The target is a RidA family protein from Actinomycetes.

Target sequence: MHPQLDQYVATTEFAFHLAVSSDGLLYTQGVGPVSQTFEVIGGDDLVAQCEFTLKTLDSILEAGGSSRRHLLNWTIYLTDPQGTGEIGSKYLKILPQLCEFVGSHAPTATAAGVSCLFIPGQQIEISAIAKVADS

Starting minibinder: SEEEFEEMLEEIEERLEEIVEAYEEKKAELYEELAEAEASDDGDGKEKRVAEIYRKIFTAYLGKQTGVAENLAAYKRVYDALMRRREAAARQ

Structure prediction before any mutation:
């Protein structure tokens, strides 16, 4: 990372950074479908939310010197606001997007249901660990 | 040309500054709303309003993170392309 750009990555305001690298590994923040204009992208459409979330994740990975081809692990949270105990249908709905994102370089994974995520209307959040690519 | 790449890097840095400034402005507005809500005598509605304002502040922060991520990725792509051109020119 360029030293001049570190000021845009580092922050203590909410006790987390955009991403942190250590020992050749890159750890991302939790990524959701929040635009730079402070809006949740996709409305109630989980597929649209996932598309924007993956686009942002891709940007974070690239900025950290990694890529979607260097993912090692990701954790995928999906909302279950009615407490059904079932997130399989949501996962299957976004599975094609997840498969396309990783291609033949799939990471290890966890998918879990939660009652809600921090932003109203948000249905998905992804955190990831990746290998920093050699320069 | 190298000058064109350098201009692109400067433009990206300007966008990063603008993103941070927009966030700081939105945050300042929301903290003013928070102070008004904290001083309110609105009883039961106060806690809900305060929580909503904190959520908006966090949302603004996440929006800033999104814009930063996009522009840092763009910066890296342009920078890497410039360095590859410099290396190729140096071998001739």
């Amino acid at each position: 990372m360029h030293p001049q750009l570190d000021q845009y990555v580092a922050t203590t305001e909410f006790a987390f950074h955009l991403a942190v690298s250590s020992d050749g590994l890159l750890y991302t923040q939790g990524v959701g479908p929040v635009s730079q204009t402070f809006e949740v992208i996709g409305g109630d459409d989980l597929v649209a939310q996932c598309e924007f979330t993956l686009k942002t994740l891709d940007s974070i990975l690239e900025a950290g010197g990694s890529s979607r081809r260097h993912l090692l692990n990701w954790t995928i949270y999906l909302t279950d606001p009615q407490g059904t105990g079932e997130i399989g249908s949501k996962y299957l709905k976004i599975l094609p997007q997840l498969c396309e994102f990783v291609g033949s370089h799939a990471p290890t994974a966890t998918a879990a249901g939660v009652s809600c995520l921090f932003i109203p209307g948000q249905q998905i959040e992804i955190s990831a660990i990746a290998k920093v690519a050699d320069s | 040309s190298e000058e064109e790449f350098e201009e692109m890097l400067e433009e990206i840095e300007e966008r990063l500054e603008e993103i941070v400034e927009a966030y700081e402005e939105k945050k300042a507005e929301l903290y003013e709303e928070l102070a008004e809500a904290e001083a309110s005598d609105d009883g039961d509605g106060k806690e809900k309003r305060v929580a909503e304002i904190y959520r908006k502040i966090f949302t603004a922060y996440l929006g800033k993170q999104t814009g930063v991520a996009e522009n840092l990725a763009a910066y890296k792509r342009v920078y890497d392309a410039l360095m590859r051109r410099r290396e190729a020119a140096a071998r001739q």

Every structure and outcome here is a computed prediction, not a laboratory measurement.

## Design 1

Binder Tyr23 went to Phe and Ala69 to Gly. The tyrosine had hydrogen-bonded to target Glu13, while the alanine rested against target Leu18 and Ile60. This binder was predicted to engage the target far less tightly than the starting design, which remained the template. Phe23 lost the hydrogen bond and Gly69 only grazed the surface, so both mutations probably cost something.

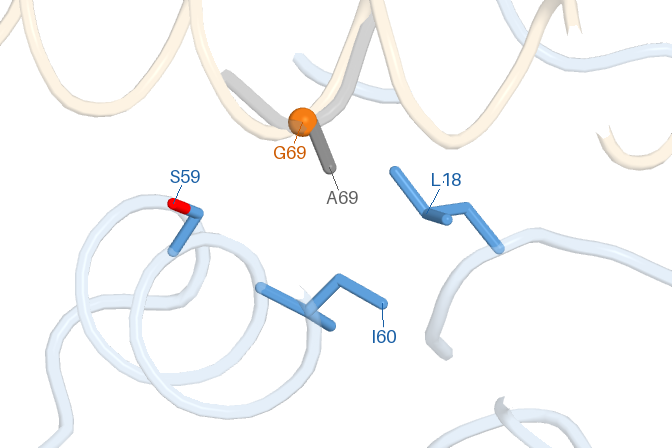
Ala69 to Gly, with the old side chain gray, the new residue orange, and target Leu18, Ser59 and Ile60 blue. Throughout, dashed lines are the polar contacts of just the one model drawn; the text counts only contacts that most of the models share.

## Design 2

Ile57 to Met and Leu62 to Ala changed second-helix residues that touched, respectively, target Phe14 and target Phe16, Val34 and Ile119. The modeled complex suggested tighter binding, and this became the template. Met57 only brushed Phe14 and Ala62 kept just Val34, but binder Phe58 gained target Ile119. Trimming the leucine may have let that ring settle in, though neither mutation was tested alone.

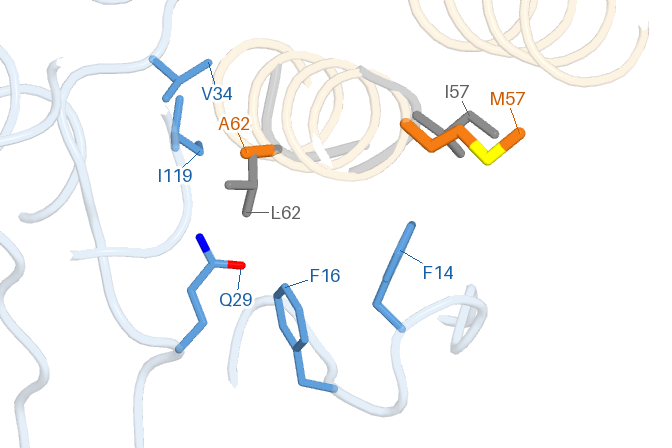
Leu62 to Ala and Ile57 to Met, with target Phe14, Phe16, Val34 and Ile119.

## Design 3

Ala69 to Ile and Ala73 to Val enlarged two residues lying against target Ser59, the first also touching Leu18 and Ile60, the second Glu62. Predicted binding fell far below the template's. Both new side chains reached target Ala63, but binder Gln65 lost its hydrogen bond to target Gln29. I suspect the branched residues propped the helix away from its seat.

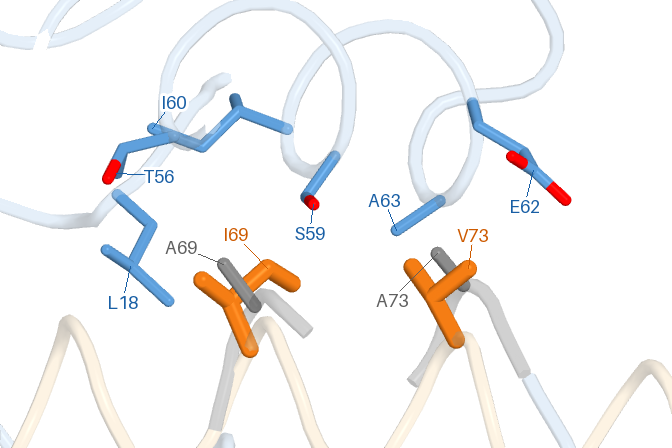
Ala69 to Ile and Ala73 to Val, with target Leu18, Ser59, Ile60, Glu62 and Ala63.

## Design 4

Tyr23 to Phe, at the partner of target Glu13, came with Gly67 to Ala, which had skimmed target Gln36. The variant was expected to bind much less tightly than the template. Ala67 now leaned on Gln36, while Phe23 made no lasting contact. The missing hydroxyl was a plausible cause, although the added methyl could also have contributed.

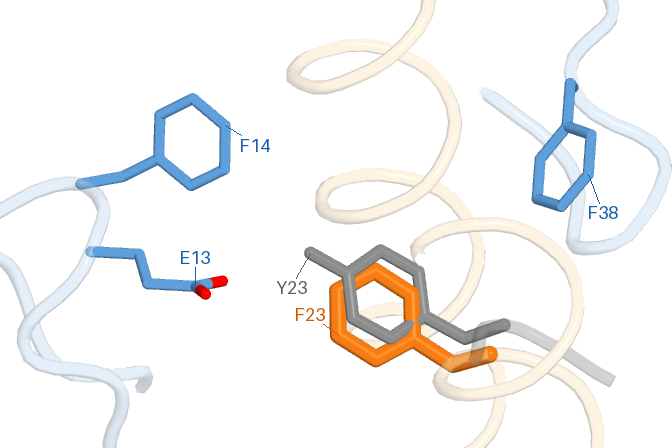
Tyr23 to Phe, with target Glu13, Phe14 and Phe38.

## Design 5

Lys64 to Tyr replaced a hydrogen-bond donor to target Thr11, and Glu70 to Gln neutralized a residue loosely adjoining target Gln36, Phe52, Lys55 and Ser59. In the model, the pair loosened binding relative to the template. Tyr64 bonded instead to the backbone of target Tyr8, and Gln70 stayed peripheral. Losing either the Thr11 bond or the charge near Lys55 might explain it.

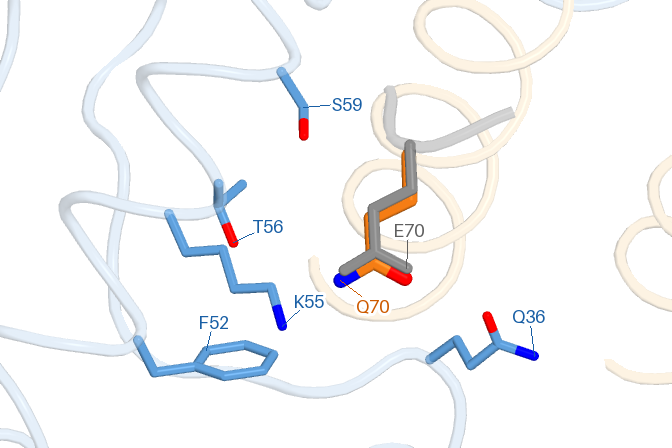
Glu70 to Gln, with target Gln36, Phe52, Lys55 and Ser59.

## Design 6

Leu16 to Val altered a first-helix contact with target Tyr8, and Lys76 to Phe a second-helix contact with target Ala63 and Gly65. The prediction was for much weaker binding than the template's. Val16 still touched Tyr8, and Phe76 met target His2 and Ala63. These contacts hardly explained so large a drop.

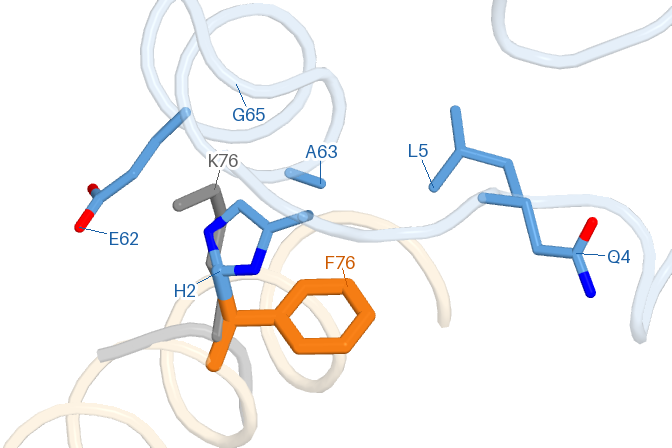
Lys76 to Phe, with target His2, Ala63 and Gly65.

## Design 7

Ala69 to Met was combined with Tyr75 to Arg. The alanine had sat against target Leu18, Ser59 and Ile60, the tyrosine against target His2 and Leu5. This binder was modeled as holding far less tightly than the template, and its placement was too uncertain to assign contacts. Methionine may have overfilled the shallow site at position 69.

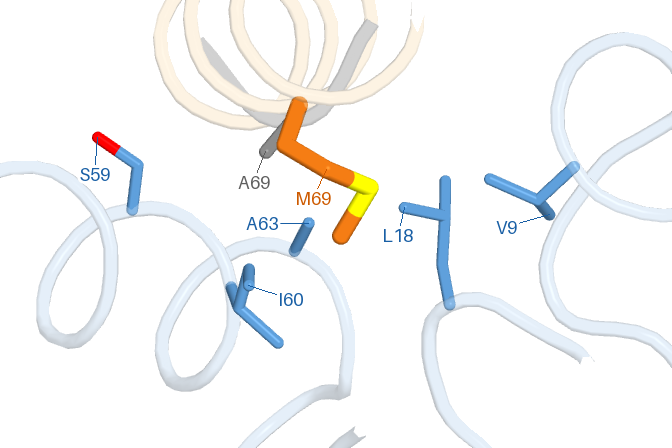
Ala69 to Met, with target Leu18, Ser59 and Ile60.

## Design 8

Tyr23 to Ala removed the ring beside target Glu13, and Val68 to Ile lengthened a contact with target Tyr8. The computed complex pointed to looser binding than the template's. Ile68 kept Tyr8, whereas Ala23 merely brushed target Phe38. The Glu13 bond was again absent, but this loss was milder than with Phe23, so that bond was unlikely to be the whole story.

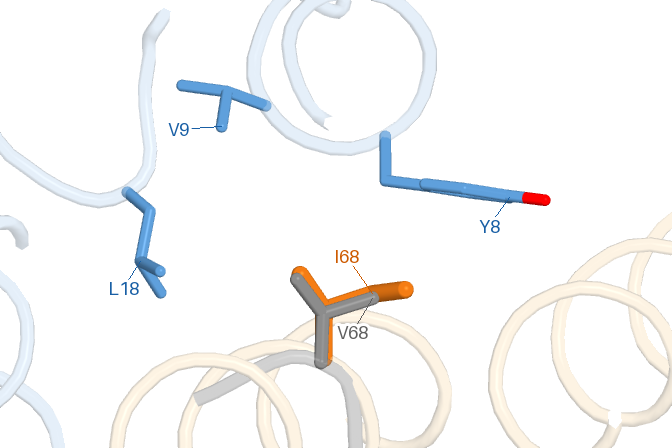
Val68 to Ile, with target Tyr8, Val9 and Leu18.

## Design 9

Phe58 to Trp and Ala60 to Leu both added bulk. Phe58 had nestled among target Phe14, Phe16, Phe118 and Ile119, with Ala60 against target Phe38. Predicted affinity dropped sharply from the template's. Leu60 retained Phe38, but Trp58 lost Phe16 and Ile119, suggesting that the larger indole fitted this hydrophobic pocket poorly.

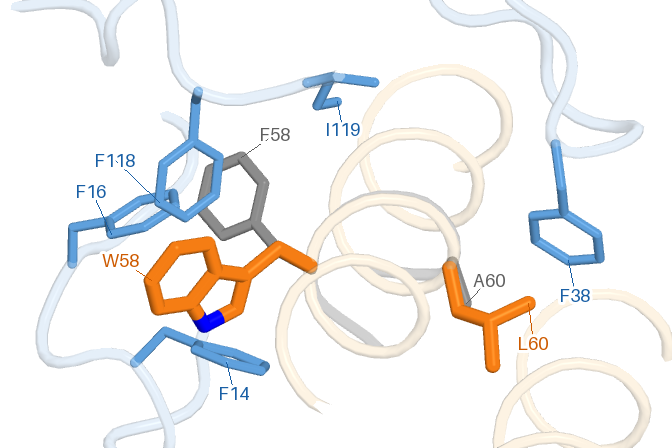
Phe58 to Trp and Ala60 to Leu, with target Phe14, Phe16, Phe38, Phe118 and Ile119.

## Design 10

Tyr23 to Gly removed the partner of target Glu13, and Glu70 to Pro changed a marginal neighbor of target Gln36 and Lys55. The variant was predicted to engage far more weakly than the template, with no reliable binding arrangement. Glycine loosens helices and proline breaks their backbone hydrogen bonding, so the scaffold itself may have suffered.

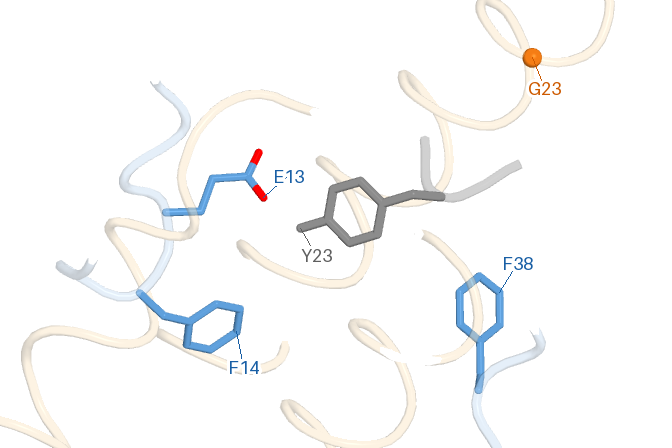
Tyr23 to Gly, laid onto the template's pose, with target Glu13, Phe14 and Phe38.

## Design 11

Ala22 to Ser changed a residue just reaching target Phe38, and Leu72 to Ile reshaped one resting on target Leu5. The model suggested looser binding than the template's. Ser22 remained marginal, and Ile72 kept Leu5 while adding target Ala63. The contacts offered no clear reason, though both replacements favor helices less than the originals.

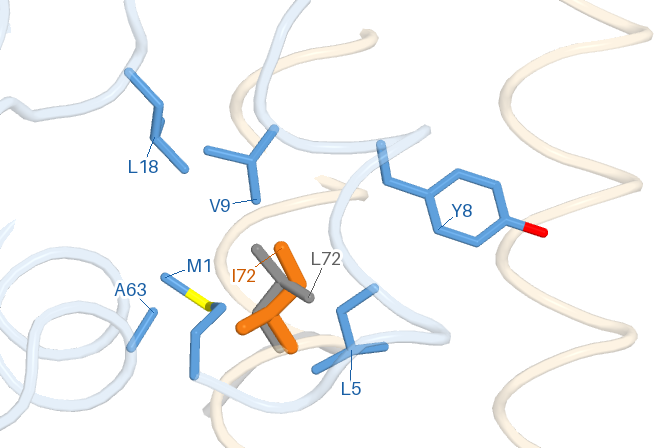
Leu72 to Ile, with target Leu5, Leu18 and Ala63.

## Design 12

Ala60 to Val and Ala69 to Ser altered the methyl groups facing, respectively, target Phe38 and target Leu18, Ser59 and Ile60. Binding was computed to weaken relative to the template. Both residues kept their partners. A hydroxyl beside Leu18 and Ile60 may have been costly to bury, or valine may have been an awkward fit.

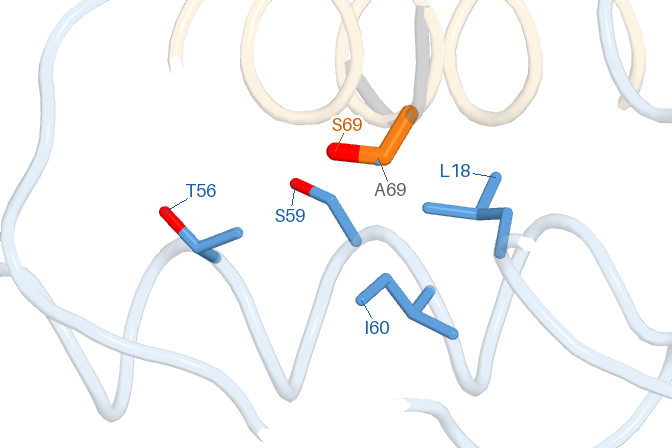
Ala69 to Ser, with target Leu18, Ser59 and Ile60.

## Design 13

The binder's own Glu13 went to Leu, and Glu70 to Ser. The former had skirted target Gln4 and Tyr8, the latter target Gln36, Phe52, Lys55 and Ser59. This binder was expected to hold less tightly than the template. Neither replacement made firm contact, and Ser70 no longer reached Phe52 or Lys55. A weak attraction to that lysine may have been lost.

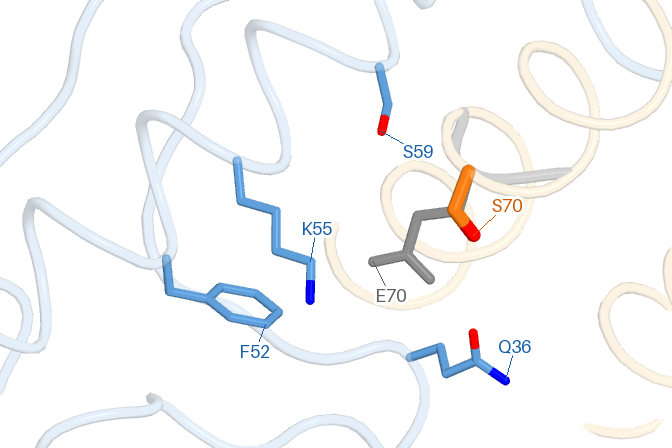
Glu70 to Ser, with target Gln36, Phe52, Lys55 and Ser59.

## Design 14

Phe58 to Pro replaced the ring in the target's Phe14, Phe16 and Phe118 pocket, and Thr59 to Ser shortened a contact with target Phe38 and Ile119. Modeling indicated far looser binding than the template's and gave no trustworthy pose. Proline probably both emptied the pocket and distorted the helix.

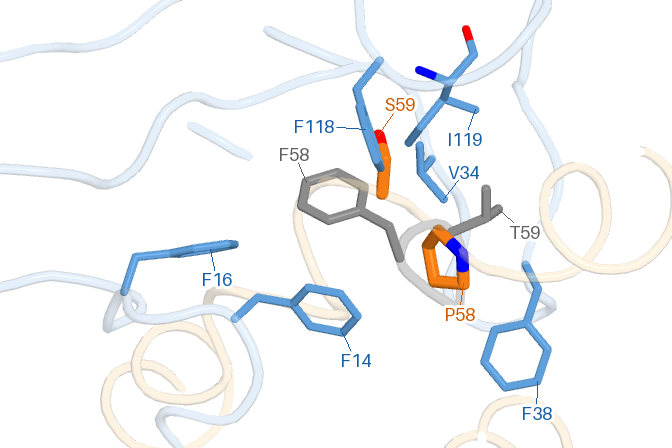
Phe58 to Pro and Thr59 to Ser, laid onto the template's pose, with target Phe14, Phe16, Phe38, Phe118 and Ile119.

## Design 15

Met57 to Leu changed a light contact with target Phe14, and Ala60 to Trp enlarged the residue against target Phe38. Predicted binding was weaker than the template's. Leu57 sat more firmly on Phe14 and Trp60 touched Phe38, but binder Lys26 lost Phe38. The indole may simply have displaced an existing contact.

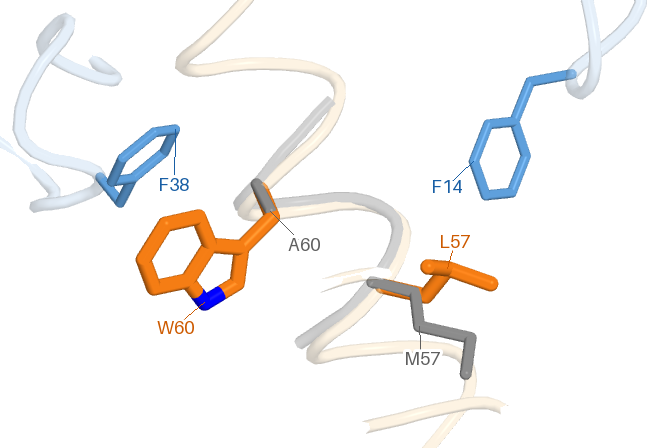
Ala60 to Trp and Met57 to Leu, with target Phe14 and Phe38.

## Design 16

Glu17 to Val altered a contact with target Tyr8, and Gly63 to Ser added a side chain beside the target loop from Val34 to Phe38. The variant was predicted to bind less tightly than the template. Val17 kept Tyr8, and Ser63 hydrogen-bonded to the backbone of target Ser35 and Phe38, but binder Thr59 lost Phe38. Even serine may have crowded the loop.

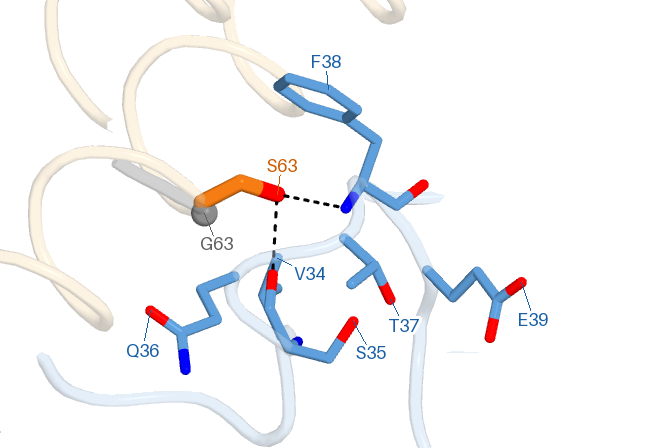
Gly63 to Ser, with target Val34, Ser35, Gln36 and Phe38.

## Design 17

Gly63 to Glu, beside that same target loop, came with Glu70 to Asp, on the fringe of target Gln36 and Lys55. The model suggested much looser binding than the template's and could not place the binder with confidence. A long, charged side chain probably found no room against the loop's backbone.

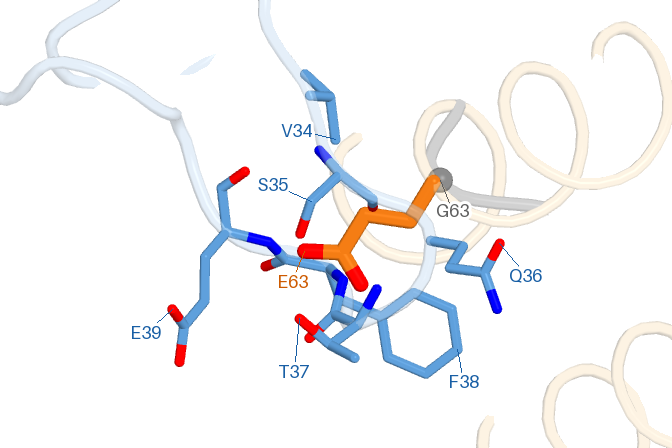
Gly63 to Glu, laid onto the template's pose, with target Val34, Ser35, Gln36 and Phe38.

## Design 18

Glu17 to Trp and Tyr75 to Gln changed residues facing the target's N-terminal segment, the first at Tyr8, the second at His2 and Leu5. Predicted binding improved on the template, and both mutations were carried forward. Neither new residue made persistent contact. Instead, binder Leu16, Val20 and Val68 now lay against target Val9, and Met57 against target Phe14. The benefit was probably indirect, perhaps a repacking of that segment, and could not be assigned to either mutation.

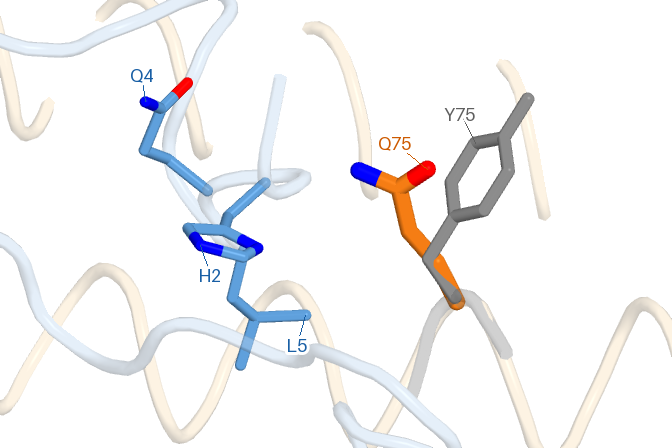
Tyr75 to Gln, with target His2, Gln4 and Leu5.

## Design 19

Phe58 to Gln and Val68 to Arg put polar residues where the binder had met the target's phenylalanine pocket and target Val9. This binder was predicted to engage far less tightly than the new template. Neither replacement held a contact, and binder Leu16 and Val20 also lost Val9. Both hydrophobic patches apparently needed nonpolar partners.

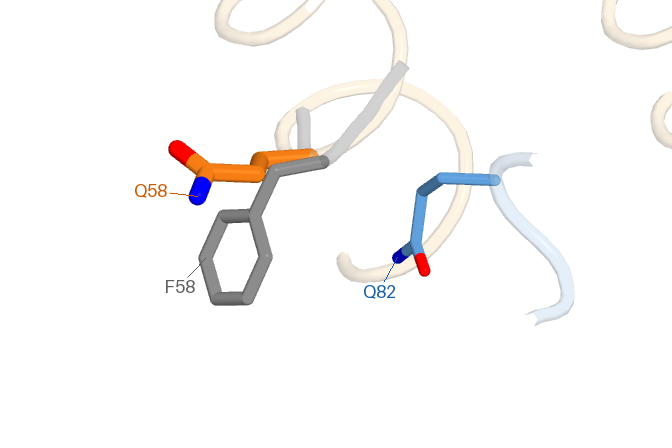
Phe58 to Gln, with the old binder laid onto the new pose and target Gln82 drawn.

## What the predictions favor

The best was design 18, carrying Glu17 to Trp, Ile57 to Met, Leu62 to Ala and Tyr75 to Gln. It had a confidently modeled interface and was predicted to bind more tightly than the starting design.

Final sequence: SEEEFEEMLEEIEERLWEIVEAYEEKKAELYEELAEAEASDDGDGKEKRVAEIYRKMFTAYAGKQTGVAENLAAQKRVYDALMRRREAAARQ

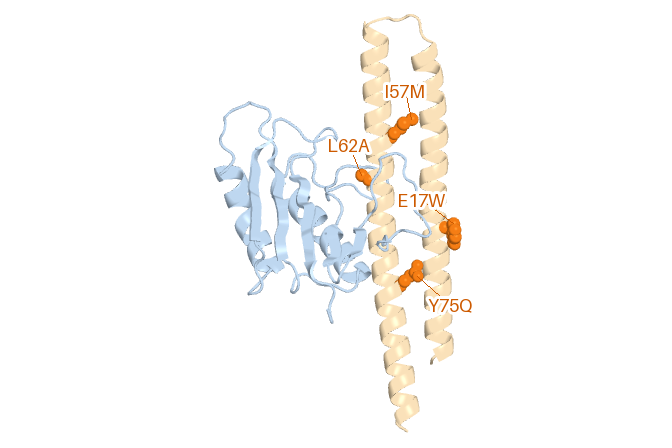
The final complex, with the target pale blue, the binder pale orange and side chains that differ from the start as orange spheres.

Because mutations came in pairs, each preference is an inference. The predictions favored a second helix with Phe58 filling the pocket of target Phe14, Phe16, Phe118 and Ile119, and Tyr61 alongside on target Phe14 and Phe16. Aliphatic residues at binder positions 16, 20, 68 and 72 covered target Val9 and Leu5.

Around these, the favored design placed polar partners: binder Tyr23 and Lys27 for target Glu13, Lys64 for target Thr11, Gln65 for target Asp6 and Gln29, Thr66 for the backbone of target Val34, and Arg77 for target Glu62. Where the helix ran close to the target, the predictions preferred small residues, with alanine at 60, 62, 69 and 73 and glycine at 63. They argued against bulk at those sites, proline within the helix, replacing Tyr23, Phe58 or Glu70, and polar side chains against the target's hydrophobic patches.